# Designing a nanobody against a KfrB domain protein

The target is a KfrB domain-containing protein from Nitrosospira, and the sequence used here may represent a single domain of it.

Target sequence: MSQDTAPKKQRILVMNGQRLIQTDEDGKWVTQKVGKAGSLKPGIYAAYMATDADKALQHTGIVFHIDERYVYLQEPHGNTRHPLKAFDAVPENGKTICITYEAGRALTTAVVLSPTHKLTR

The site spans several strands and nearby loops, offering charged side chains, hydrophobic patches and exposed backbone. The binder is a nanobody, with three variable loops called CDR1, CDR2 and CDR3.

Starting nanobody: QVQLQESGGGLVQPGGSLRLSCAASGFTFSDEYMNWVRQAPEKGLEWVSAISDDGSSTYYKDSVKGRFTVSRDNAKNTLYLQMNSLKPEDAAQYYCAKDNLRSDNLDDYRGQGTQVTVSS

Backbone model:
Amino acid sequence: MSQDTAPKKQRILVMNGQRLIQTDEDGKWVTQKVGKAGSLKPGIYAAYMATDADKALQHTGIVFHIDERYVYLQEPHGNTRHPLKAFDAVPENGKTICITYEAGRALTTAVVLSPTHKLTR
Amino acid sequence: QVQLQESGGGLVQPGGSLRLSCAASGFTFSDEYMNWVRQAPEKGLEWVSAISDDGSSTYYKDSVKGRFTVSRDNAKNTLYLQMNSLKPEDAAQYYCAKDNLRSDNLDDYRGQGTQVTVSS
Repeated sequence: MSQDTAPKKQRILVMNGQRLIQTDEDGKWVTQKVGKAGSLKPGIYAAYMATDADKALQHTGIVFHIDERYVYLQEPHGNTRHPLKAFDAVPENGKTICITYEAGRALTTAVVLSPTHKLTR
Repeated sequence: QVQLQESGGGLVQPGGSLRLSCAASGFTFSDEYMNWVRQAPEKGLEWVSAISDDGSSTYYKDSVKGRFTVSRDNAKNTLYLQMNSLKPEDAAQYYCAKDNLRSDNLDDYRGQGTQVTVSS
């Protein structure tokens, strides 16, 4: 009945340095994978609430999940999802990046405005 | 190159036990969380268990909790799954999987698998 026509809800639970990828199975969150949290802060990252990124805007946030269709970004105003196929190089979970779109392609840049590097070496 | 090789599967009777091993190479095993997943003929991949990089935290699917024990030996680059009280629904191809920061899909870093068959 509830078939493949509706995507399963996903969330990422970060706790104790661990990242738990979870899906909703009949009202219960079921763990599908466990990995390191990396730079992600503890909390719940609701991938299922992510909205399609508005490609006319610049998107800045931390990557918290990457499935076979999307890269998921937590931004100050909510979670967005970005088509995986738009990236020439897939970013890593836990990285803070800035995404802009040009001709349908996702361009990423480092956001942690490098603490200056006036010493550049 | 990441390489994972599972072994230890076989045919057992219901209630029996098996110990699976996963030999790892091509990466720093002691820095990685590891997962066990399985696939029965008519089903997709199903997560079974996970263990943290130093072995201090373990995780289990509810249906195997209390029957399966995941462990690791970082000096031997080996992951283990002790399976006790096996049931017909545990029959599957079992795989170990390495976390991948660029994909949350376990298919990218798993071995060839080892078959567990429970006769009944």

Residues are numbered sequentially along each chain, without an antibody numbering scheme. The target's strands contribute Gln18 to Ile21, Lys28, Thr31 to Lys36 and Phe64 to Ile66, and its loop residues include Val90 to Asn93.

Every structure and effect on binding described here is a computed prediction, presumably a fair guess, and none has been measured. Each mutant is made from and compared with the reference, the best design so far, which is initially the starting nanobody.

## 1. Ser103Thr

Ser103, in the binder's CDR3, makes a hydrogen bond through its backbone to the target's Lys33. What happens when Ser103Thr adds a methyl group?

Prediction: The effect is neutral, and the reference keeps serine. Thr103 makes the same backbone bond. Elsewhere in the binder, Asp108 gains a salt bridge to Lys33 while Leu106 loses contact with it, changes that may offset each other.

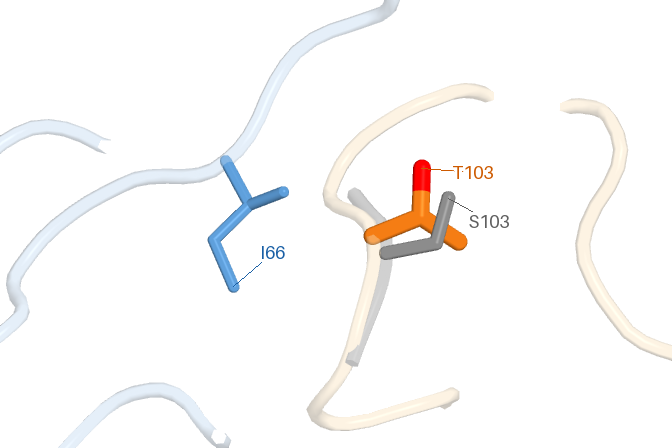
Ser103Thr beside target Ile66, with the old side chain in gray, the new one in orange and the target in blue. In every panel, a dashed line is a polar contact in that particular model; the text goes by what most predictions agree on, which may be fewer bonds.

## 2. Arg102Phe

Arg102 in CDR3 lies against the target's Val90 and Glu92, hydrogen bonding to the backbone of the first and forming a salt bridge with the second. How does the aromatic ring of Arg102Phe fare here?

Prediction: The modelled interface deteriorates, so arginine stays. Phe102 rests against target Val90, Pro91 and Glu92 but makes neither polar interaction. The broader packing apparently cannot make up for them.

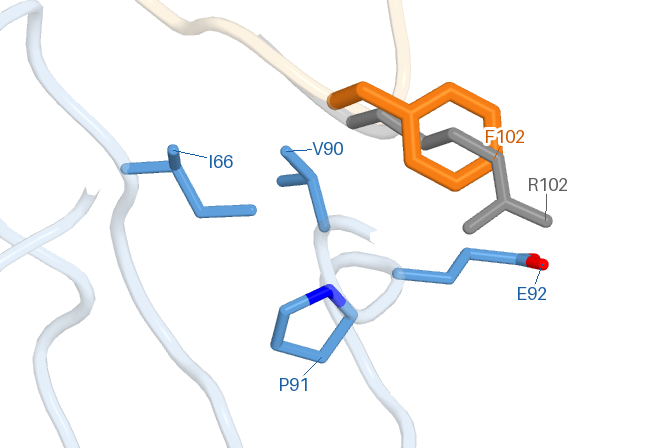
Arg102Phe with target Ile66, Val90, Pro91 and Glu92.

## 3. Asn35Asp

The side chain of Asn35 in CDR1 hydrogen bonds to the backbone of target Val34. What follows from Asn35Asp, which keeps the shape and adds a negative charge?

Prediction: The predicted effect is negative, and the mutation is dropped. Asp35 only grazes target Lys33 and Val34, probably because a carboxylate cannot donate a hydrogen bond to a backbone carbonyl. The binder's Asp53 also loses its salt bridge to target Lys36, although binder Trp47 gains contact with Lys33 and binder Asp99 bonds to the Lys36 backbone.

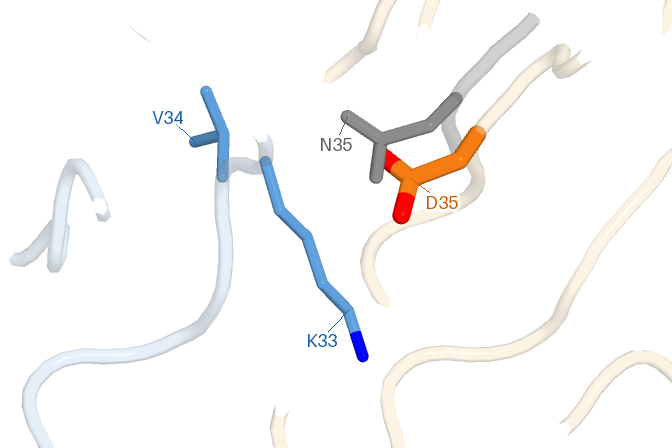
Asn35Asp with target Lys33 and Val34.

## 4. Asp99Glu

Asp99 in CDR3 sits against target Lys33 and forms a salt bridge with it. What does the extra methylene of Asp99Glu do?

Prediction: The modelled interface improves, and this mutant becomes the reference. Glu99 still touches Lys33 but now pairs with target Arg19, while the binder's Asp104 picks up a salt bridge to Lys33. The longer reach seems to let these acids engage the target's basic patch more fully.

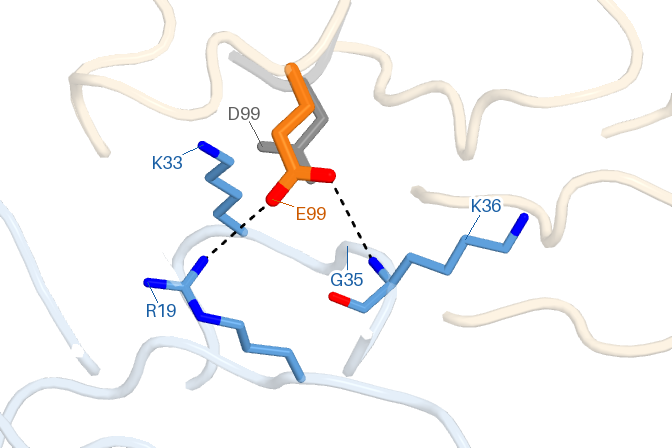
Asp99Glu with target Arg19, Lys33, Gly35 and Lys36.

## 5. Arg102Asn

With Glu99 in place, binder Arg102 still pairs with target Glu92 and bonds to the Val90 backbone. How does Arg102Asn, polar but shorter and uncharged, compare?

Prediction: This mutation has a negative predicted effect and is not kept. Asn102 touches Val90 and hydrogen bonds to the target backbone at Val90 and Pro91. The salt bridge is gone, however, and binder Leu101 loses a hydrogen bond to target Asn93. As with phenylalanine, the missing charge is a likely cause.

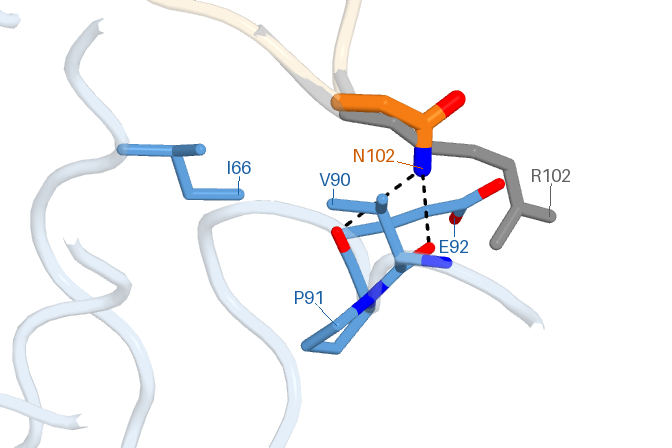
Arg102Asn with target Ile66, Val90, Pro91 and Glu92.

## 6. Leu101Trp

Leu101 in CDR3 leans on target Glu92, and its backbone hydrogen bonds to both the backbone and the side chain of target Asn93. What comes of the much bulkier Leu101Trp?

Prediction: The interface deteriorates in the model, and leucine remains. Trp101 contacts target Lys36, Glu92 and Asn93, and binder Glu99 now touches target Gly35. The bond to the Asn93 backbone survives, but the one to its side chain does not. The large ring may buy contact area at the expense of hydrogen bond geometry.

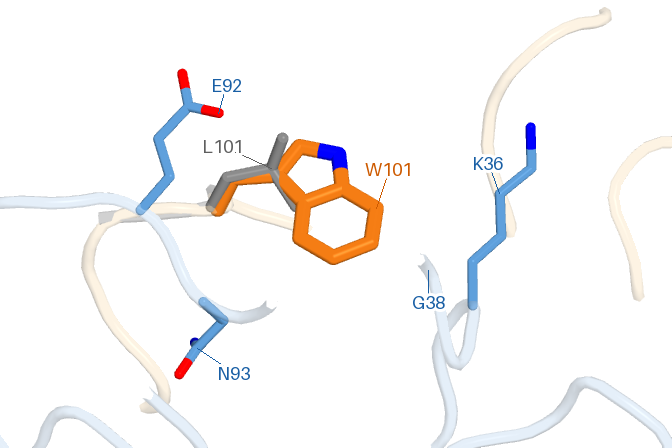
Leu101Trp with target Lys36, Gly38, Glu92 and Asn93.

## 7. Asp53Glu

Asp53 in CDR2 meets target Lys36 through close contact and a salt bridge. What is the effect of lengthening this acid with Asp53Glu?

Prediction: The predicted effect is negative, leaving the reference as it is. Glu53 still lies against Lys36, but the salt bridge disappears. The added length probably carries the carboxylate out of position, so the same charge does not guarantee the same pairing.

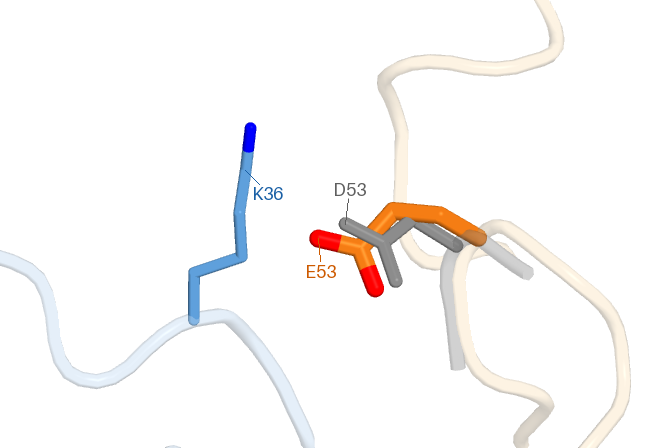
Asp53Glu with target Lys36.

## 8. Arg102Leu

Binder Arg102 touches target Val90 and Glu92 and makes a polar interaction with each. How does the interface respond to the aliphatic side chain of Arg102Leu?

Prediction: The modelled interface deteriorates sharply, and the mutant is set aside. Leu102 contacts only Glu92, and binder Leu101 loses a hydrogen bond to target Asn93, though binder Glu99 gains contact with target Gly35. Leucine may fare so poorly because it loses the charge without offering phenylalanine's broad packing or asparagine's hydrogen bonds.

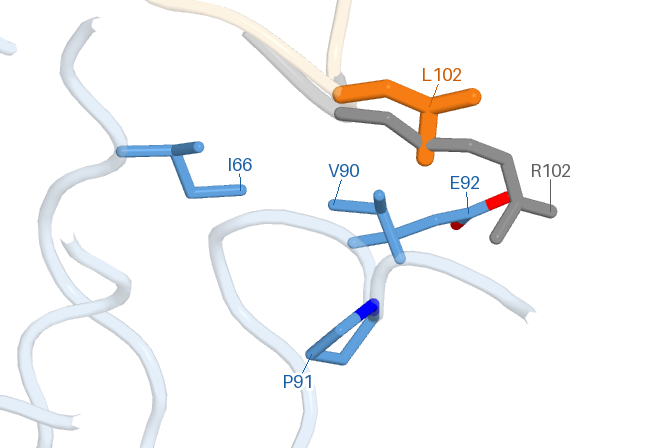
Arg102Leu with target Ile66, Val90, Pro91 and Glu92.

## 9. Asp104Asn

Asp104 in CDR3 forms salt bridges with target Arg19 and Lys33, nestles against Ile21 and His65, and hydrogen bonds to His65, Asn93 and the Ile66 backbone. What happens when Asp104Asn turns the acid into an amide?

Prediction: The predicted effect is strongly negative, so aspartate stays. Asn104 makes none of those interactions and simply rests against target Ile66 and Asp67. The network appears to depend on a carboxylate, which can both pair with positive charges and accept hydrogen bonds.

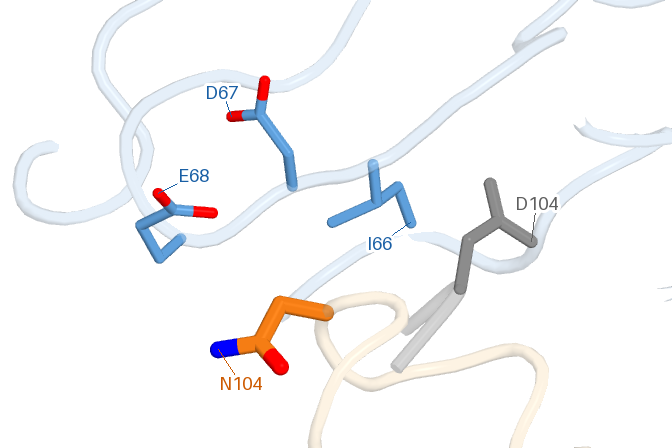
Asp104Asn in superimposed designs, with target Ile66, Asp67 and Glu68.

## 10. Asn35Ile

Binder Asn35 uses its amide to bond to the backbone of target Val34. What does Asn35Ile do by placing a branched hydrophobic group beside that valine?

Prediction: The modelled interface deteriorates severely, and the mutation is rejected. The nanobody cannot be placed reliably on the target, so there are no contacts to interpret. Losing the hydrogen bond donor, as with aspartate, is a plausible cause.

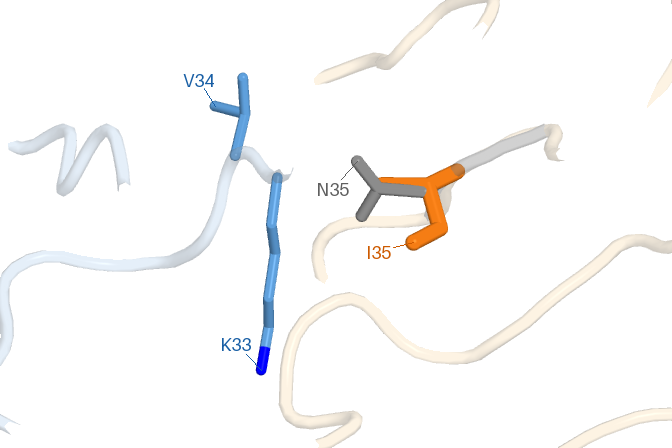
Asn35Ile in superimposed designs, with target Lys33 and Val34.

## 11. Leu106Glu

Leu106 in CDR3 lies against target Lys33. How does Leu106Glu, which brings a negative charge near that lysine, turn out?

Prediction: Leucine is retained, because the predicted effect is negative. Glu106 finds no consistent partner on the target, and binder Glu99 loses its close contact with Lys33. Another acid may be unwelcome where the binder's Glu99 and Asp104 already supply negative charge.

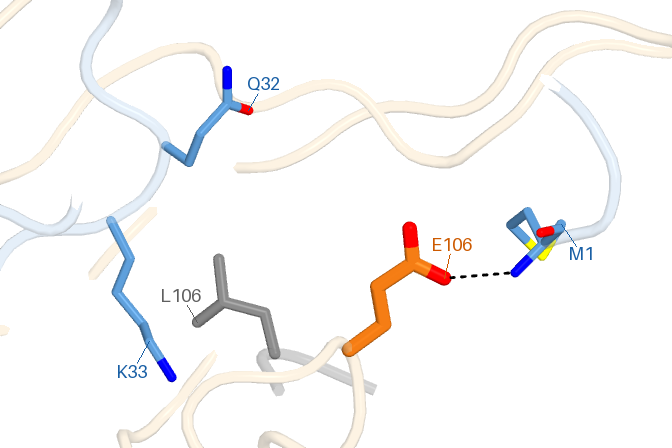
Leu106Glu with target Met1, Gln32 and Lys33.

## 12. Asn35Val

Asn35Val puts a side chain smaller than isoleucine where the binder's asparagine bonds to the target's Val34 backbone. How does it compare with the reference?

Prediction: The predicted effect is large and negative, and asparagine stays. No trustworthy arrangement of the complex emerges. Aspartate, isoleucine and valine all lack a side-chain donor, which suggests that the hydrogen bond matters. The branched, nonpolar shape of the latter two may add to the cost.

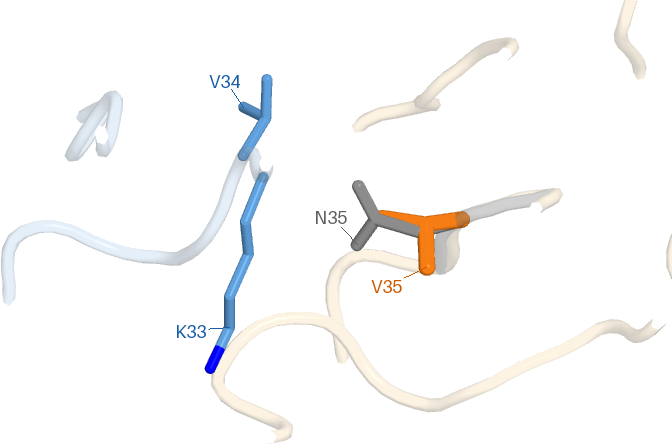
Asn35Val in superimposed designs, with target Lys33 and Val34.

## 13. Asp31Glu

Asp31 in CDR1 hydrogen bonds to target Lys36 through its own backbone. What results from extending its side chain with Asp31Glu?

Prediction: The modelled interface is essentially unchanged, and the mutation is not carried forward. Glu31 makes the same bond. Side-chain length probably matters little because the contact belongs to the main chain.

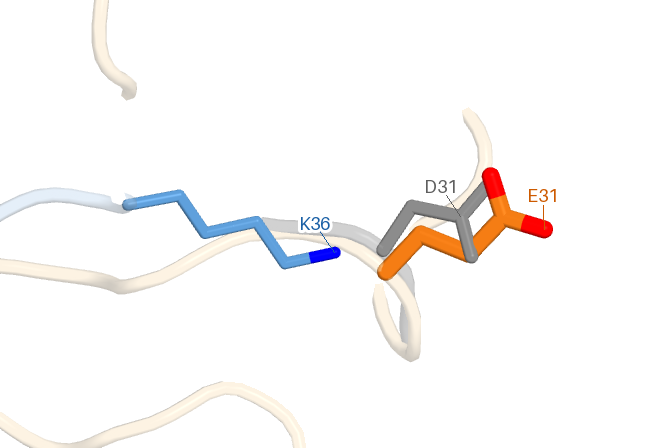
Asp31Glu with target Lys36.

## 14. Asp104Ile

Besides its salt bridges to target Arg19 and Lys33 and its hydrogen bonds, binder Asp104 touches target Ile21 and His65. What happens when Asp104Ile makes this position hydrophobic?

Prediction: The interface deteriorates greatly in the model, and the reference stands. Ile104 has no lasting contact with the target, and the nanobody shifts position. Binder Leu101 also loses its contact with target Glu92 and its bonds to Asn93. Together with the asparagine mutant, this suggests that the carboxylate anchors CDR3.

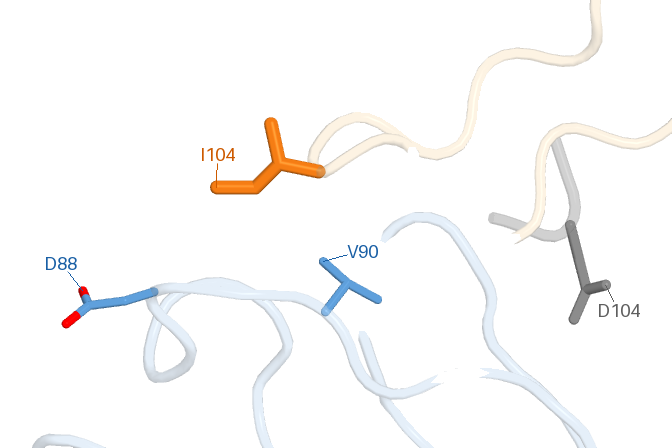
Asp104Ile in superimposed designs, with target Asp88 and Val90.

## 15. Ser103Thr

In the current reference, which carries Glu99, binder Ser103 only brushes target Lys33 and Ile66. What does Ser103Thr do in this setting?

Prediction: The predicted effect is positive, and the mutant becomes the reference. Thr103 makes the backbone hydrogen bond to Lys33 that serine has in the starting design but lacks alongside Glu99. Threonine's branched side chain may steady the loop in a shape that restores this bond, which would also explain its neutral effect when the bond is already present.

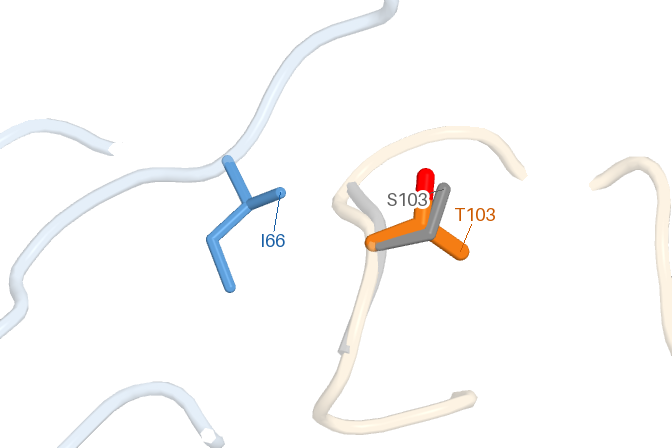
Ser103Thr with target Ile66.

## What does this target want from a binder?

The best design combines Asp99Glu and Ser103Thr. Its modelled interface improves greatly on the start and is predicted with confidence.

Final nanobody: QVQLQESGGGLVQPGGSLRLSCAASGFTFSDEYMNWVRQAPEKGLEWVSAISDDGSSTYYKDSVKGRFTVSRDNAKNTLYLQMNSLKPEDAAQYYCAKENLRTDNLDDYRGQGTQVTVSS

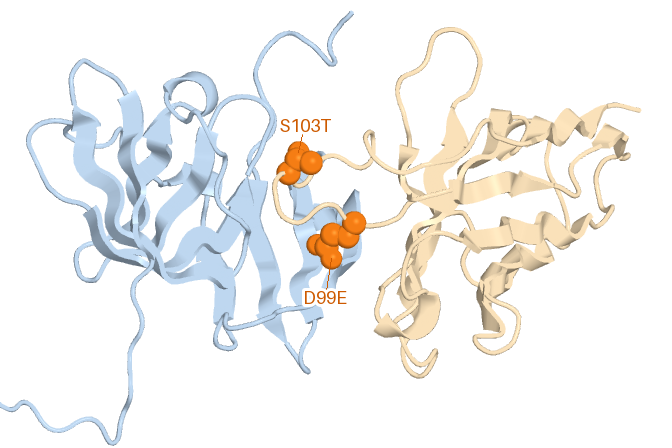
The whole final complex, with the target in pale blue, the binder in pale orange and the Asp99Glu and Ser103Thr side chains as orange spheres.

The predictions favor precisely placed acids facing the target's Arg19 and Lys33. In the final binder, the short Asp104 and the longer Glu99 each pair with both, and Asp104 also bonds to target His65, Ile66 and Asn93. Threonine is preferred at binder position 103 once Glu99 is present. Along the target loop from Val90 to Asn93, the favored binder residues are arginine at 102, for its charge and reach, and leucine at 101, whose backbone bonds to Asn93.

Outside CDR3, the predictions favor asparagine at binder position 35, as a likely donor to the target's Val34 backbone, and aspartate at 53, opposite target Lys36. The binder's aromatic Tyr33, Trp47 and Tyr59 cover the strands around target Gln18, Thr31 and Val34, though no mutant tests them.

The changes most strongly disfavored in the binder are removing the carboxylate at 104, placing a branched hydrophobic residue at 35 and putting leucine at 102. Other uncharged residues at 102, tryptophan at 101, a longer acid at 53 and new acids at 35 or 106 also carry a predicted cost. Added charge or bulk appears to count for less here than keeping each polar group within reach of its partner.